# Design review: a minibinder against phosphoglycerate mutase

The target was phosphoglycerate mutase from the Parcubacteria group.

Target sequence: MKIDFVRHGKTEYNVAGRVNGQTMDDPLIEEGIEQAQKTKLEISEDYTIIYSSDLLRAKQTAEILNQKLNIPIKYDVRLRERSHGSLTGKTWDEMGPNQKEIDKNQKYDYRPYGGECVEDVRSRVFSFVEEIKKNNRNPKILVVTHGGIIRLLYHTLHGQIPEKIYNASVHEFEFPNIDYNEKFF

Starting binder: RRRLSLSEQIATVRRFRRRFRSPILREFADLHLEFLEGMKAAGAPDSPLVFPIAQYHFLGLVRRFRDRMSPSERRQLRDLYRDAYGGAQ

Structure prediction before any mutation:
Amino acid sequence: MKIDFVRHGKTEYNVAGRVNGQTMDDPLIEEGIEQAQKTKLEISEDYTIIYSSDLLRAKQTAEILNQKLNIPIKYDVRLRERSHGSLTGKTWDEMGPNQKEIDKNQKYDYRPYGGECVEDVRSRVFSFVEEIKKNNRNPKILVVTHGGIIRLLYHTLHGQIPEKIYNASVHEFEFPNIDYNEKFF
Amino acid sequence: RRRLSLSEQIATVRRFRRRFRSPILREFADLHLEFLEGMKAAGAPDSPLVFPIAQYHFLGLVRRFRDRMSPSERRQLRDLYRDAYGGAQ
């Protein structure tokens, strides 16, 4: 099964280099709206459903894309950005000298701050994916989510992490039938 | 056959890694072990999602490494995958 994932458009915290996570529910800024409008013009028209994070920045992005598609949107909390807990609103420098690189490399653990570790996030994202795979009623799926989720998907499914994930960018992932099959080799 | 636990998957990959003579197969095994050990260290050993997540990572690495491997190296990875992930729910 192939699913397309979109990072939400730009917010003020993205511009400021601050972590917004789940507790700072900031909206799209004008540039973020323009990014989503541009992506709307470029996406395929054959999607049958949108799933979206319920955080405002993702919700607004999904609604803009849906101006072209006019299909059902389902919101799912499992698609939210990683939670940084009490570190929300800090810059990377304020979090510590190496924390940006630890986070980028999928080695973060924010549980001491009331947030999530990478495996908490992976568990809820793949809980969503496995549920979607069992539901074959919607064969062309668009998901609106966050940079941290898309980076986690690249790490898990490609064994590597991209340098940057741009706001409103579209990423295709394949979730194969993982039963034993010699053709994988 | 039944699905292996996370600890059993780690043990299986380590067992193959010890027998691998190929630097490419050792690199593959080390990357997969790092991922599995990360899951174990995070304290998520009993989630029913651990097994399919580990399978996704293994197959992602296969795709990444495939063009660098000989037919013999690919067969050895196929044997490892069968032993670690060939079980059904």
């Amino acid at each position: 099964m192939k699913i397309d994932f979109v990072r939400h458009g730009k917010t003020e915290y993205n511009v400021a280099g601050r972590v917004n996570g789940q507790t700072m529910d900031d909206p799209l800024i004008e540039e973020g709206i323009e990014q989503a409008q541009k992506t709307k013009l470029e996406i395929s028209e054959d999607y049958t459903i949108i799933y979206s994070s319920d955080l405002l920045r993702a919700k607004q992005t999904a609604e803009i894309l849906n101006q072209k598609l006019n299909i059902p949107i389902k919101y799912d909390v499992r698609l939210r950005e990683r939670s940084h807990g009490s570190l929300t609103g800090k810059t990377w420098d304020e979090m510590g000298p190496n924390q940006k690189e630890i986070d980028k490399n999928q080695k973060y653990d924010y549980r001491p701050y009331g947030g999530e570790c990478v495996e908490d996030v992976r568990s809820r994202v793949f809980s969503f994916v496995e549920e979607i795979k069992k539901n074959n009623r919607n064969p062309k799926i668009l998901v609106v989510t966050h940079g941290g989720i898309i980076r986690l998907l690249y790490h898990t499914l490609h064994g590597q992490i991209p340098e940057k994930i741009y706001n409103a960018s579209v990423h295709e992932f394949e979730f194969p039938n993982i039963d034993y099959n010699e053709k994988f080799f | 056959r039944r699905r292996l636990s996370l600890s059993e998957q780690i043990a299986t990959v380590r067992r193959f890694r010890r027998r691998f003579r190929s630097p490419i197969l050792r690199e593959f095994a080390d990357l997969h072990l790092e991922f599995l050990e990360g899951m174990k260290a995070a304290g998520a050993p009993d989630s029913p999602l651990v097994f399919p997540i580990a399978q996704y990572h293994f197959l992602g690495l296969v795709r990444r490494f495939r063009d660098r491997m000989s037919p013999s190296e690919r067969r050895q990875l196929r044997d490892l995958y069968r032993d670690a992930y060939g079980g059904a729910q």

Every structure and outcome here was computed, and none has been confirmed by experiment.

## Helix contacts from Glu119 to Phe185

The first design changed the binder's Met39 to Val and Leu77 to Ala, and was predicted to perform on par with the starting binder, which remained the current lead. Val39, in helix 2, still met the target's Glu119, and Ala77, in helix 4, still met its Phe185, so shorter side chains apparently sufficed. (Throughout, residues numbered above 100 are the target's and the rest are the binder's.)

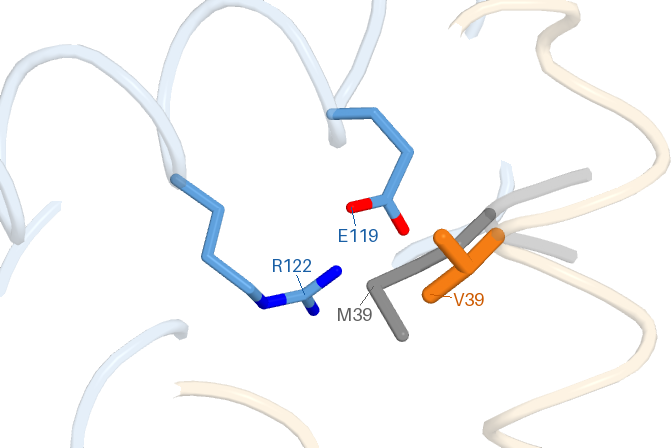
Met39 to Val beside Glu119 and Arg122, with the old side chain gray, the new one orange and the target's residues blue. Only one of the repeated predictions is pictured each time, with dashes for its possible hydrogen bonds; a bond that most other predictions lack is treated as absent in the text.

With Phe35 to Leu and Arg78 to Ile, the computed verdict for binding was no change. Phe35 had rested against the target's Arg122, His155 and Thr156, whereas leucine only grazed Glu119, Arg122 and His155. In helix 4, Ile78 kept arginine's contacts with Glu182 and Phe185 and added Tyr180. A loss and a gain may have cancelled, or neither may have mattered much.

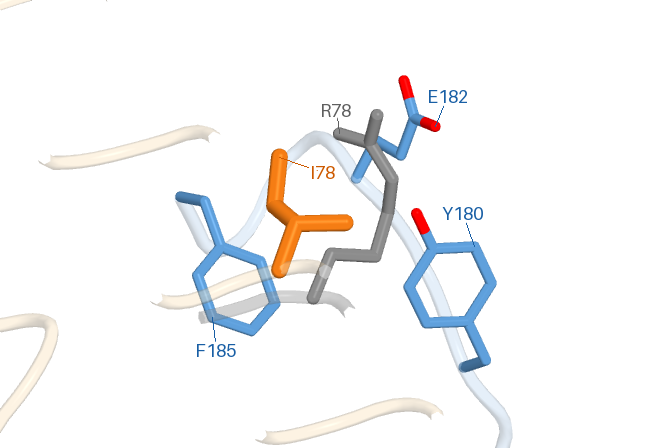
Arg78 to Ile, with the target's Tyr180, Glu182 and Phe185.

In silico, affinity declined sharply with Ile53 to Trp and Arg82 to Phe. Ile53, in helix 3, had sat against the target's Arg122 and Phe126. Tryptophan also reached Ser123, but the binder's Leu49 lost Ser123 and Ser127, while Pro52 moved against Glu130. Position 82 had no consistent contact in either form, so crowding by the large indole ring was the likelier cause.

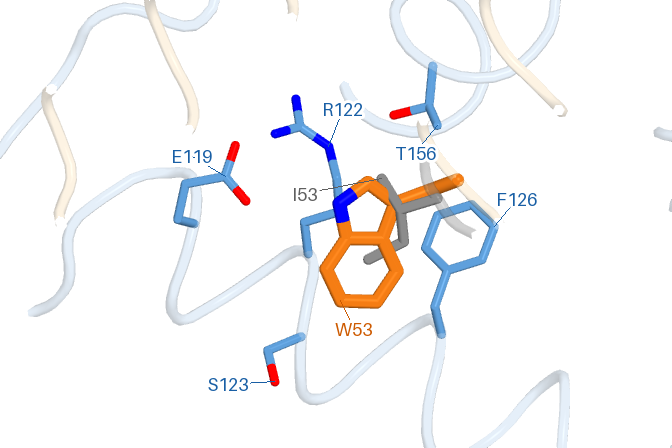
Ile53 to Trp among the target's Arg122, Ser123, Phe126 and Thr156.

Met39 to Gln left the modelled complex about as strong as before. Glutamine lay against the target's Glu119, as methionine and valine had, suggesting that this contact did not depend on a hydrophobic side chain.

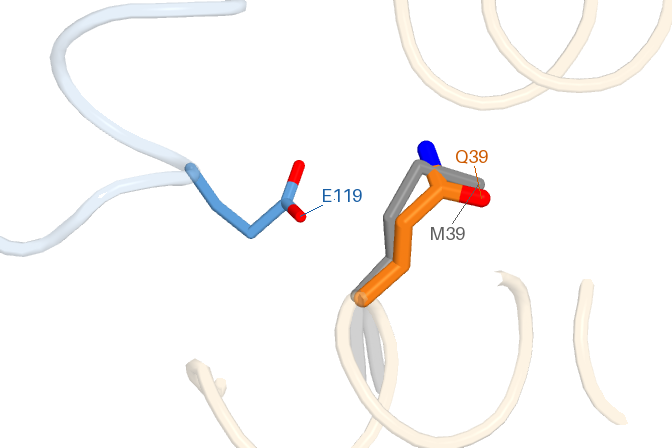
Met39 to Gln next to the target's Glu119.

The Ile53 to Tyr design was predicted to perform far worse than the current lead. Tyrosine kept the target's Arg122 and Phe126 and hydrogen-bonded to the backbone of Ser123. However, Met39 and Ala42 lost Glu119, Leu49 lost Ser123, and Phe51 came against Phe126, Ser127 and Glu130. The ring seemed to force the binder into a different seating, at a cost the hydrogen bond did not repay.

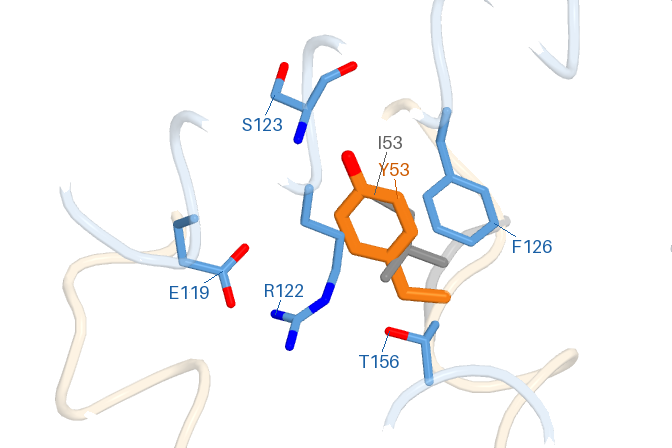
Ile53 to Tyr, with the target's Glu119, Arg122, Ser123 and Phe126.

For Leu49 to Met with Gln55 to Tyr, both in helix 3, the prediction was no change in binding. Methionine covered the same target residues as leucine: Ser123, Phe126, Ser127 and Glu130. Tyr55 stayed against Ile178 and hydrogen-bonded to the backbone of Asn177 and Ile178. Tyr56 and Leu59 lost Ile178, while Ala88 gained it and Leu59 met Pro176, so contacts appeared mostly to have been redistributed.

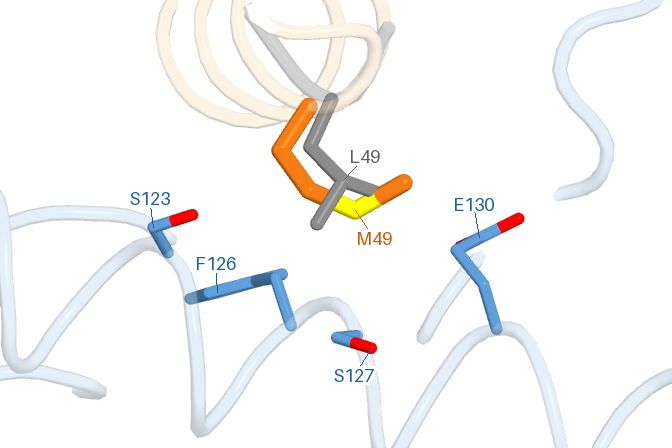
Leu49 to Met against the target's Ser123, Phe126, Ser127 and Glu130.

## The binder's loops and the flanks of helix 3

With Pro48 to Ala and Ser70 to Thr, computed affinity was level with the current lead. Neither position 48, in helix 3, nor position 70, in a loop, touched the target consistently before or after, which probably explained the indifference.

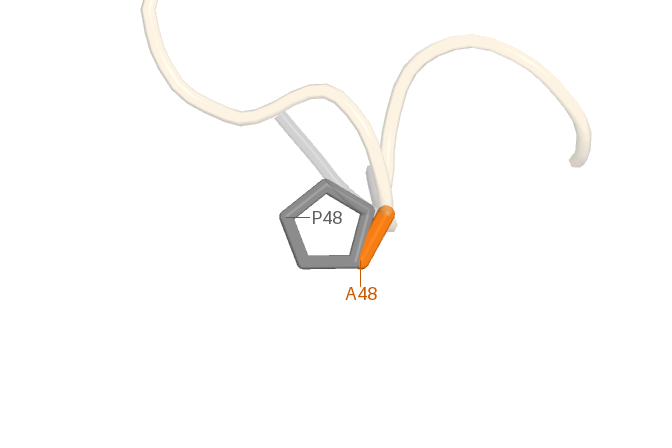
Pro48 to Ala, with no target residue near enough to be drawn.

Owing to Ala44 to Leu, the modelled complex strengthened, and this design became the current lead. Alanine, in the loop between helices 2 and 3, had made no lasting contact. Leucine reached the target's Glu119 and Asp120, although Leu59 lost Ile178. Acidic residues have nonpolar carbons behind their charged tips, and covering these may have usefully extended the interface.

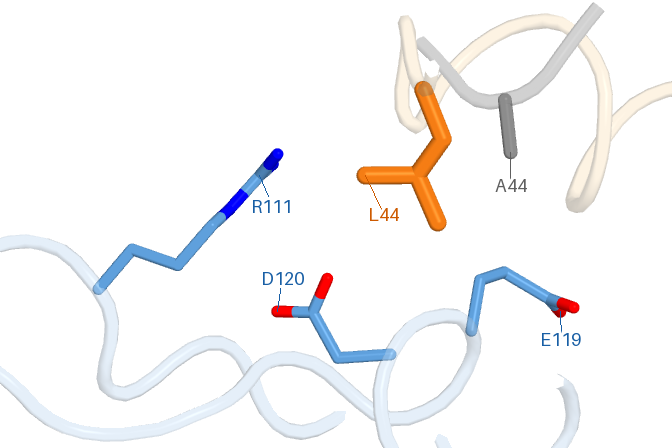
Ala44 to Leu near the target's Arg111, Glu119 and Asp120.

The design with Pro52 to Arg and His57 to Tyr was predicted to outperform the current lead, and replaced it. Pro52 had only brushed the target's Ile178. Arginine lay against Ile178 and Glu130 and formed a salt bridge with the latter, despite the like charge of Lys133 nearby. Tyr57 kept histidine's contact with Thr156 and added His155.

Elsewhere, Arg63 settled against His158 and Arg64 against Gly159, while Phe35 lost Thr156, Leu44 lost Asp120, and Gln55 lost a hydrogen bond to the Ile178 backbone. The charge pair, the larger ring or the removal of a proline from helix 3 could each have helped, but the two changes were never tried separately.

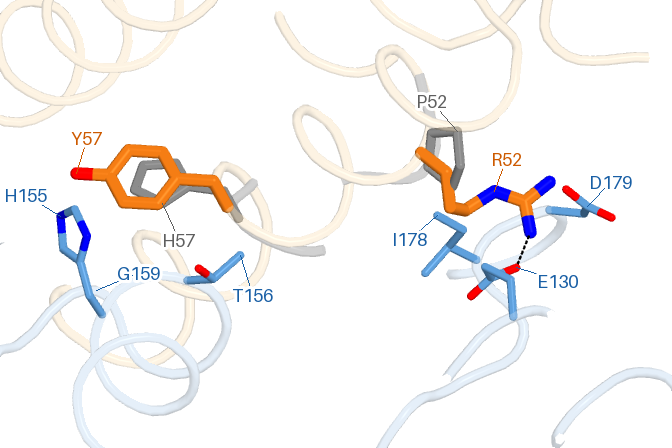
Pro52 to Arg and His57 to Tyr, with the target's Glu130, His155, Thr156 and Ile178.

## The His155 to Gln160 stretch and the target's tail

When Arg64 to Leu was introduced in helix 3, the computed verdict was no change. Leucine stayed against the target's Gly159 and Gln160 but could not repeat arginine's hydrogen bond to the Gly159 backbone, and Arg63 lost His158. Those interactions apparently contributed little.

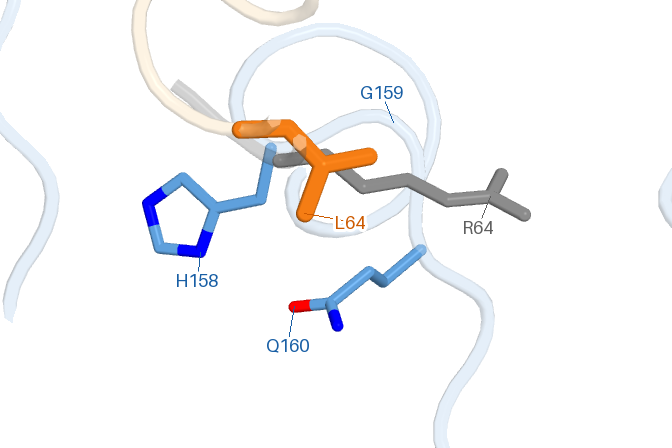
Arg64 to Leu beside the target's His158, Gly159 and Gln160.

In silico, affinity with Tyr57 to Phe and Arg63 to Glu matched the current lead. Phenylalanine retained the target's His155 and Thr156, suggesting that the tyrosine hydroxyl was dispensable. Glu63 gave up arginine's contact with His158, and Arg74 gained a hydrogen bond to the backbone of Phe185.

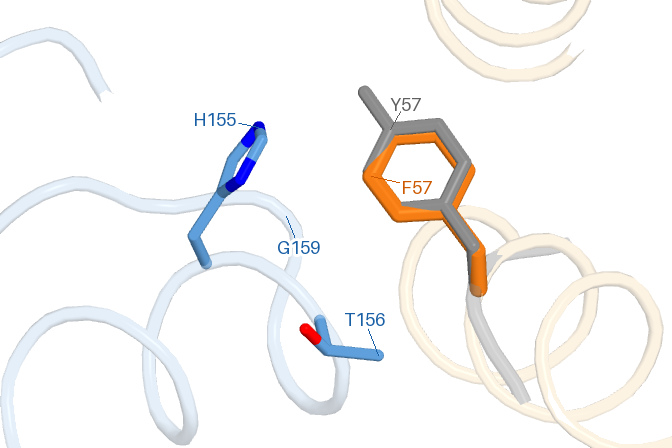
Tyr57 to Phe, with the target's His155, Thr156 and Gly159.

Leu59 to Met with Tyr81 to Phe left the predicted strength of the complex about the same. Met59, in helix 3, kept the target's Phe184 and added Phe185. Lacking a hydroxyl, Phe81 in helix 4 lost the hydrogen bond to the Ile178 backbone, but lay against Ile178, Tyr180 and Phe185. Arg82 also met Tyr180. Nonpolar contact may have made up for the missing bond.

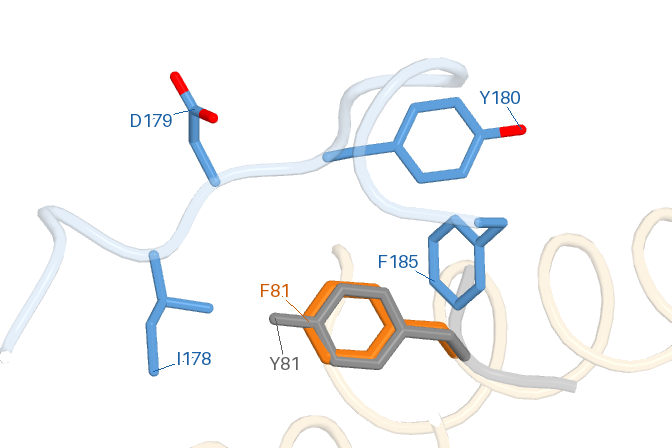
Tyr81 to Phe among the target's Ile178, Tyr180 and Phe185.

Leu59 to Met alone was expected to perform as well as the current lead. This time methionine touched only the target's Phe184, just as leucine had. Either hydrophobic side chain seemed to suit this aromatic neighbor.

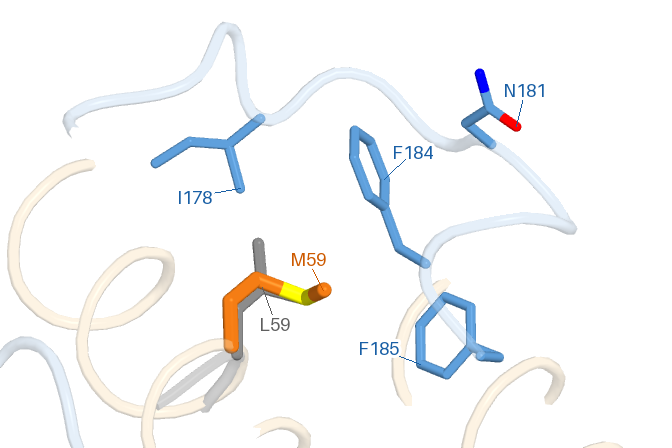
Leu59 to Met near the target's Ile178, Phe184 and Phe185.

For Gly60 to Tyr, the predicted verdict was a large impairment of binding. Glycine, in helix 3, had skimmed the target from Thr156 to Gly159. Tyrosine pressed against Leu157, His158 and Gly159 and hydrogen-bonded to the backbone of the last two. Val62 gained Phe184, but Phe35 and Tyr57 lost His155, and Tyr56 lost Leu157. The added bulk probably wedged the helix away from a surface that glycine had let it approach.

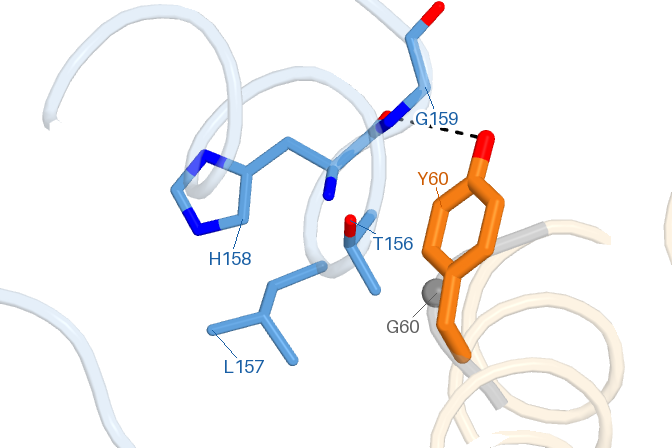
Gly60 to Tyr against the target's Thr156, Leu157, His158 and Gly159.

Computed affinity with Arg63 to Asn and Tyr81 to Phe was on par with the current lead. Asn63 no longer reached the target's His158, Phe81 kept Phe185 without the hydrogen bond to Ile178, and Tyr57 lost His155. With no new contacts to compensate, this suggested that neither Arg63 nor the Tyr81 hydroxyl was essential.

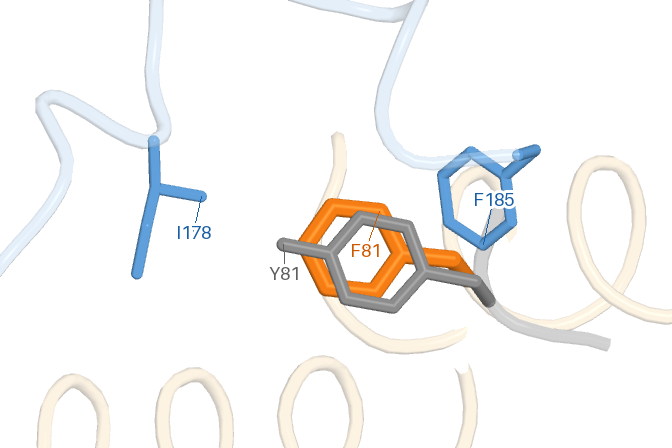
Tyr81 to Phe, with the target's Ile178 and Phe185.

## Around Arg122, Glu119 and Thr156

Owing to Phe35 to Tyr and Ile53 to Val together, the modelled complex weakened. Tyr35 kept the target's Arg122 but lost His155, while Val53 kept both Arg122 and Phe126. The added hydroxyl may have fitted poorly, or the shorter valine may have filled its space less well; the design could not distinguish these.

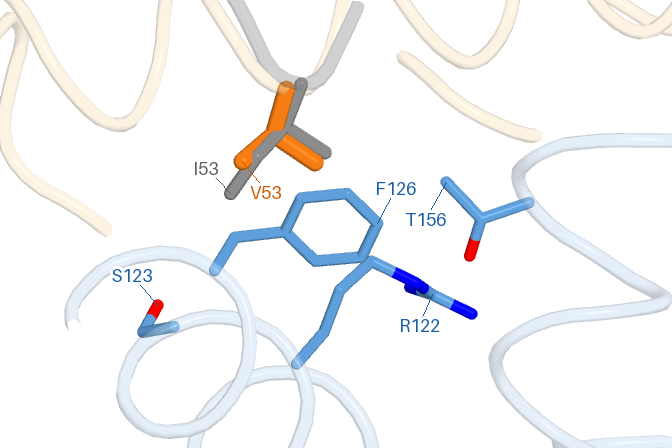
Ile53 to Val, with the target's Arg122, Ser123, Phe126 and Thr156.

The design with Leu44 to Asn and Gly60 to Thr was predicted to fall far below the current lead. Asn44 still touched the target's Glu119, though with a more polar side chain. Thr60 met Leu157 and His158 and hydrogen-bonded to the backbone of Thr156 and Leu157. Meanwhile Tyr57 lost His155, Arg63 lost His158, and Tyr81 lost its hydrogen bond to Ile178. Crowding at position 60 would fit the tyrosine result, but losing Leu44 could also have contributed.

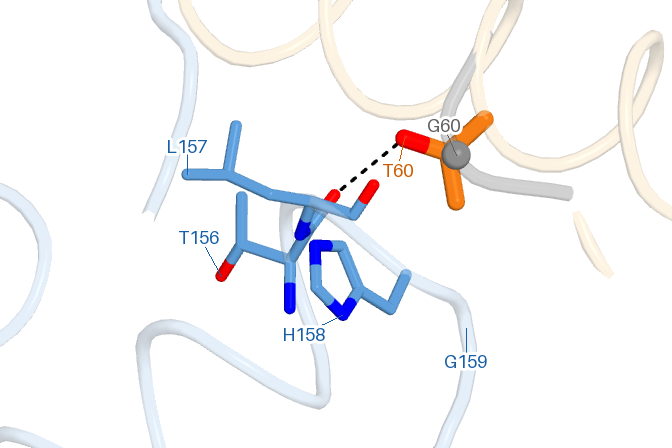
Gly60 to Thr beside the target's Thr156, Leu157, His158 and Gly159.

## The final design

The best design overall carried Ala44 to Leu, Pro52 to Arg and His57 to Tyr. It was predicted to bind far better than the starting binder, with a confidently modelled interface.

Final binder: RRRLSLSEQIATVRRFRRRFRSPILREFADLHLEFLEGMKAAGLPDSPLVFRIAQYYFLGLVRRFRDRMSPSERRQLRDLYRDAYGGAQ

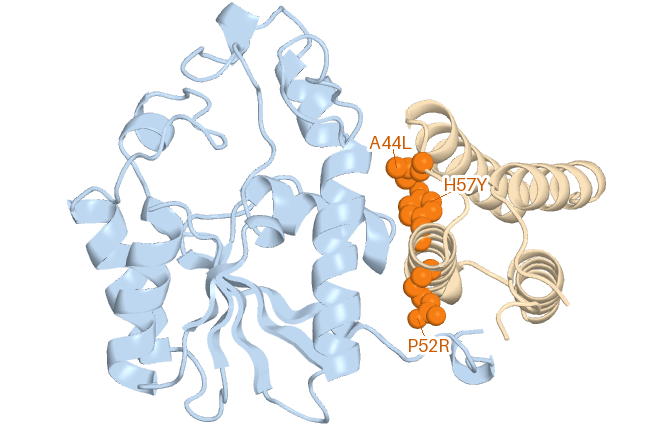
The whole final complex, with the target pale blue, the binder pale orange and the side chains that differ from the start as orange spheres.

## What this target wants from a binder

The predictions favored a closely seated helix 3, with Leu49 and Ile53 on the target helix bearing Arg122 and Phe126, and glycine at position 60 facing Thr156 to Gly159. Tyr56, never varied, lay against Phe126, Leu157, Phe175 and Ile178 and hydrogen-bonded to Glu130 and Lys133. Glu34, also untested, formed a salt bridge with Lys107.

Around that core, they favored leucine at 44 against Glu119, the only gain traced to a single change. They also favored the pairing of arginine at 52, opposite Glu130, with an aromatic ring at 57, where tyrosine or phenylalanine served against His155 and Thr156. Phe58, Leu59, Val62, Leu77 and Tyr81 gave the target's Phe184 and Phe185 a largely hydrophobic cover that tolerated modest substitutions. Positions 39, 63 and 64 accepted varied chemistry.

The predictions argued against large aromatic rings at 53, against replacing Gly60, and against combining Tyr35 with Val53. At positions 53 and 60, new hydrogen bonds to the target's backbone came with large predicted losses, so preserving the fit of neighboring residues appeared to matter more than adding a bond.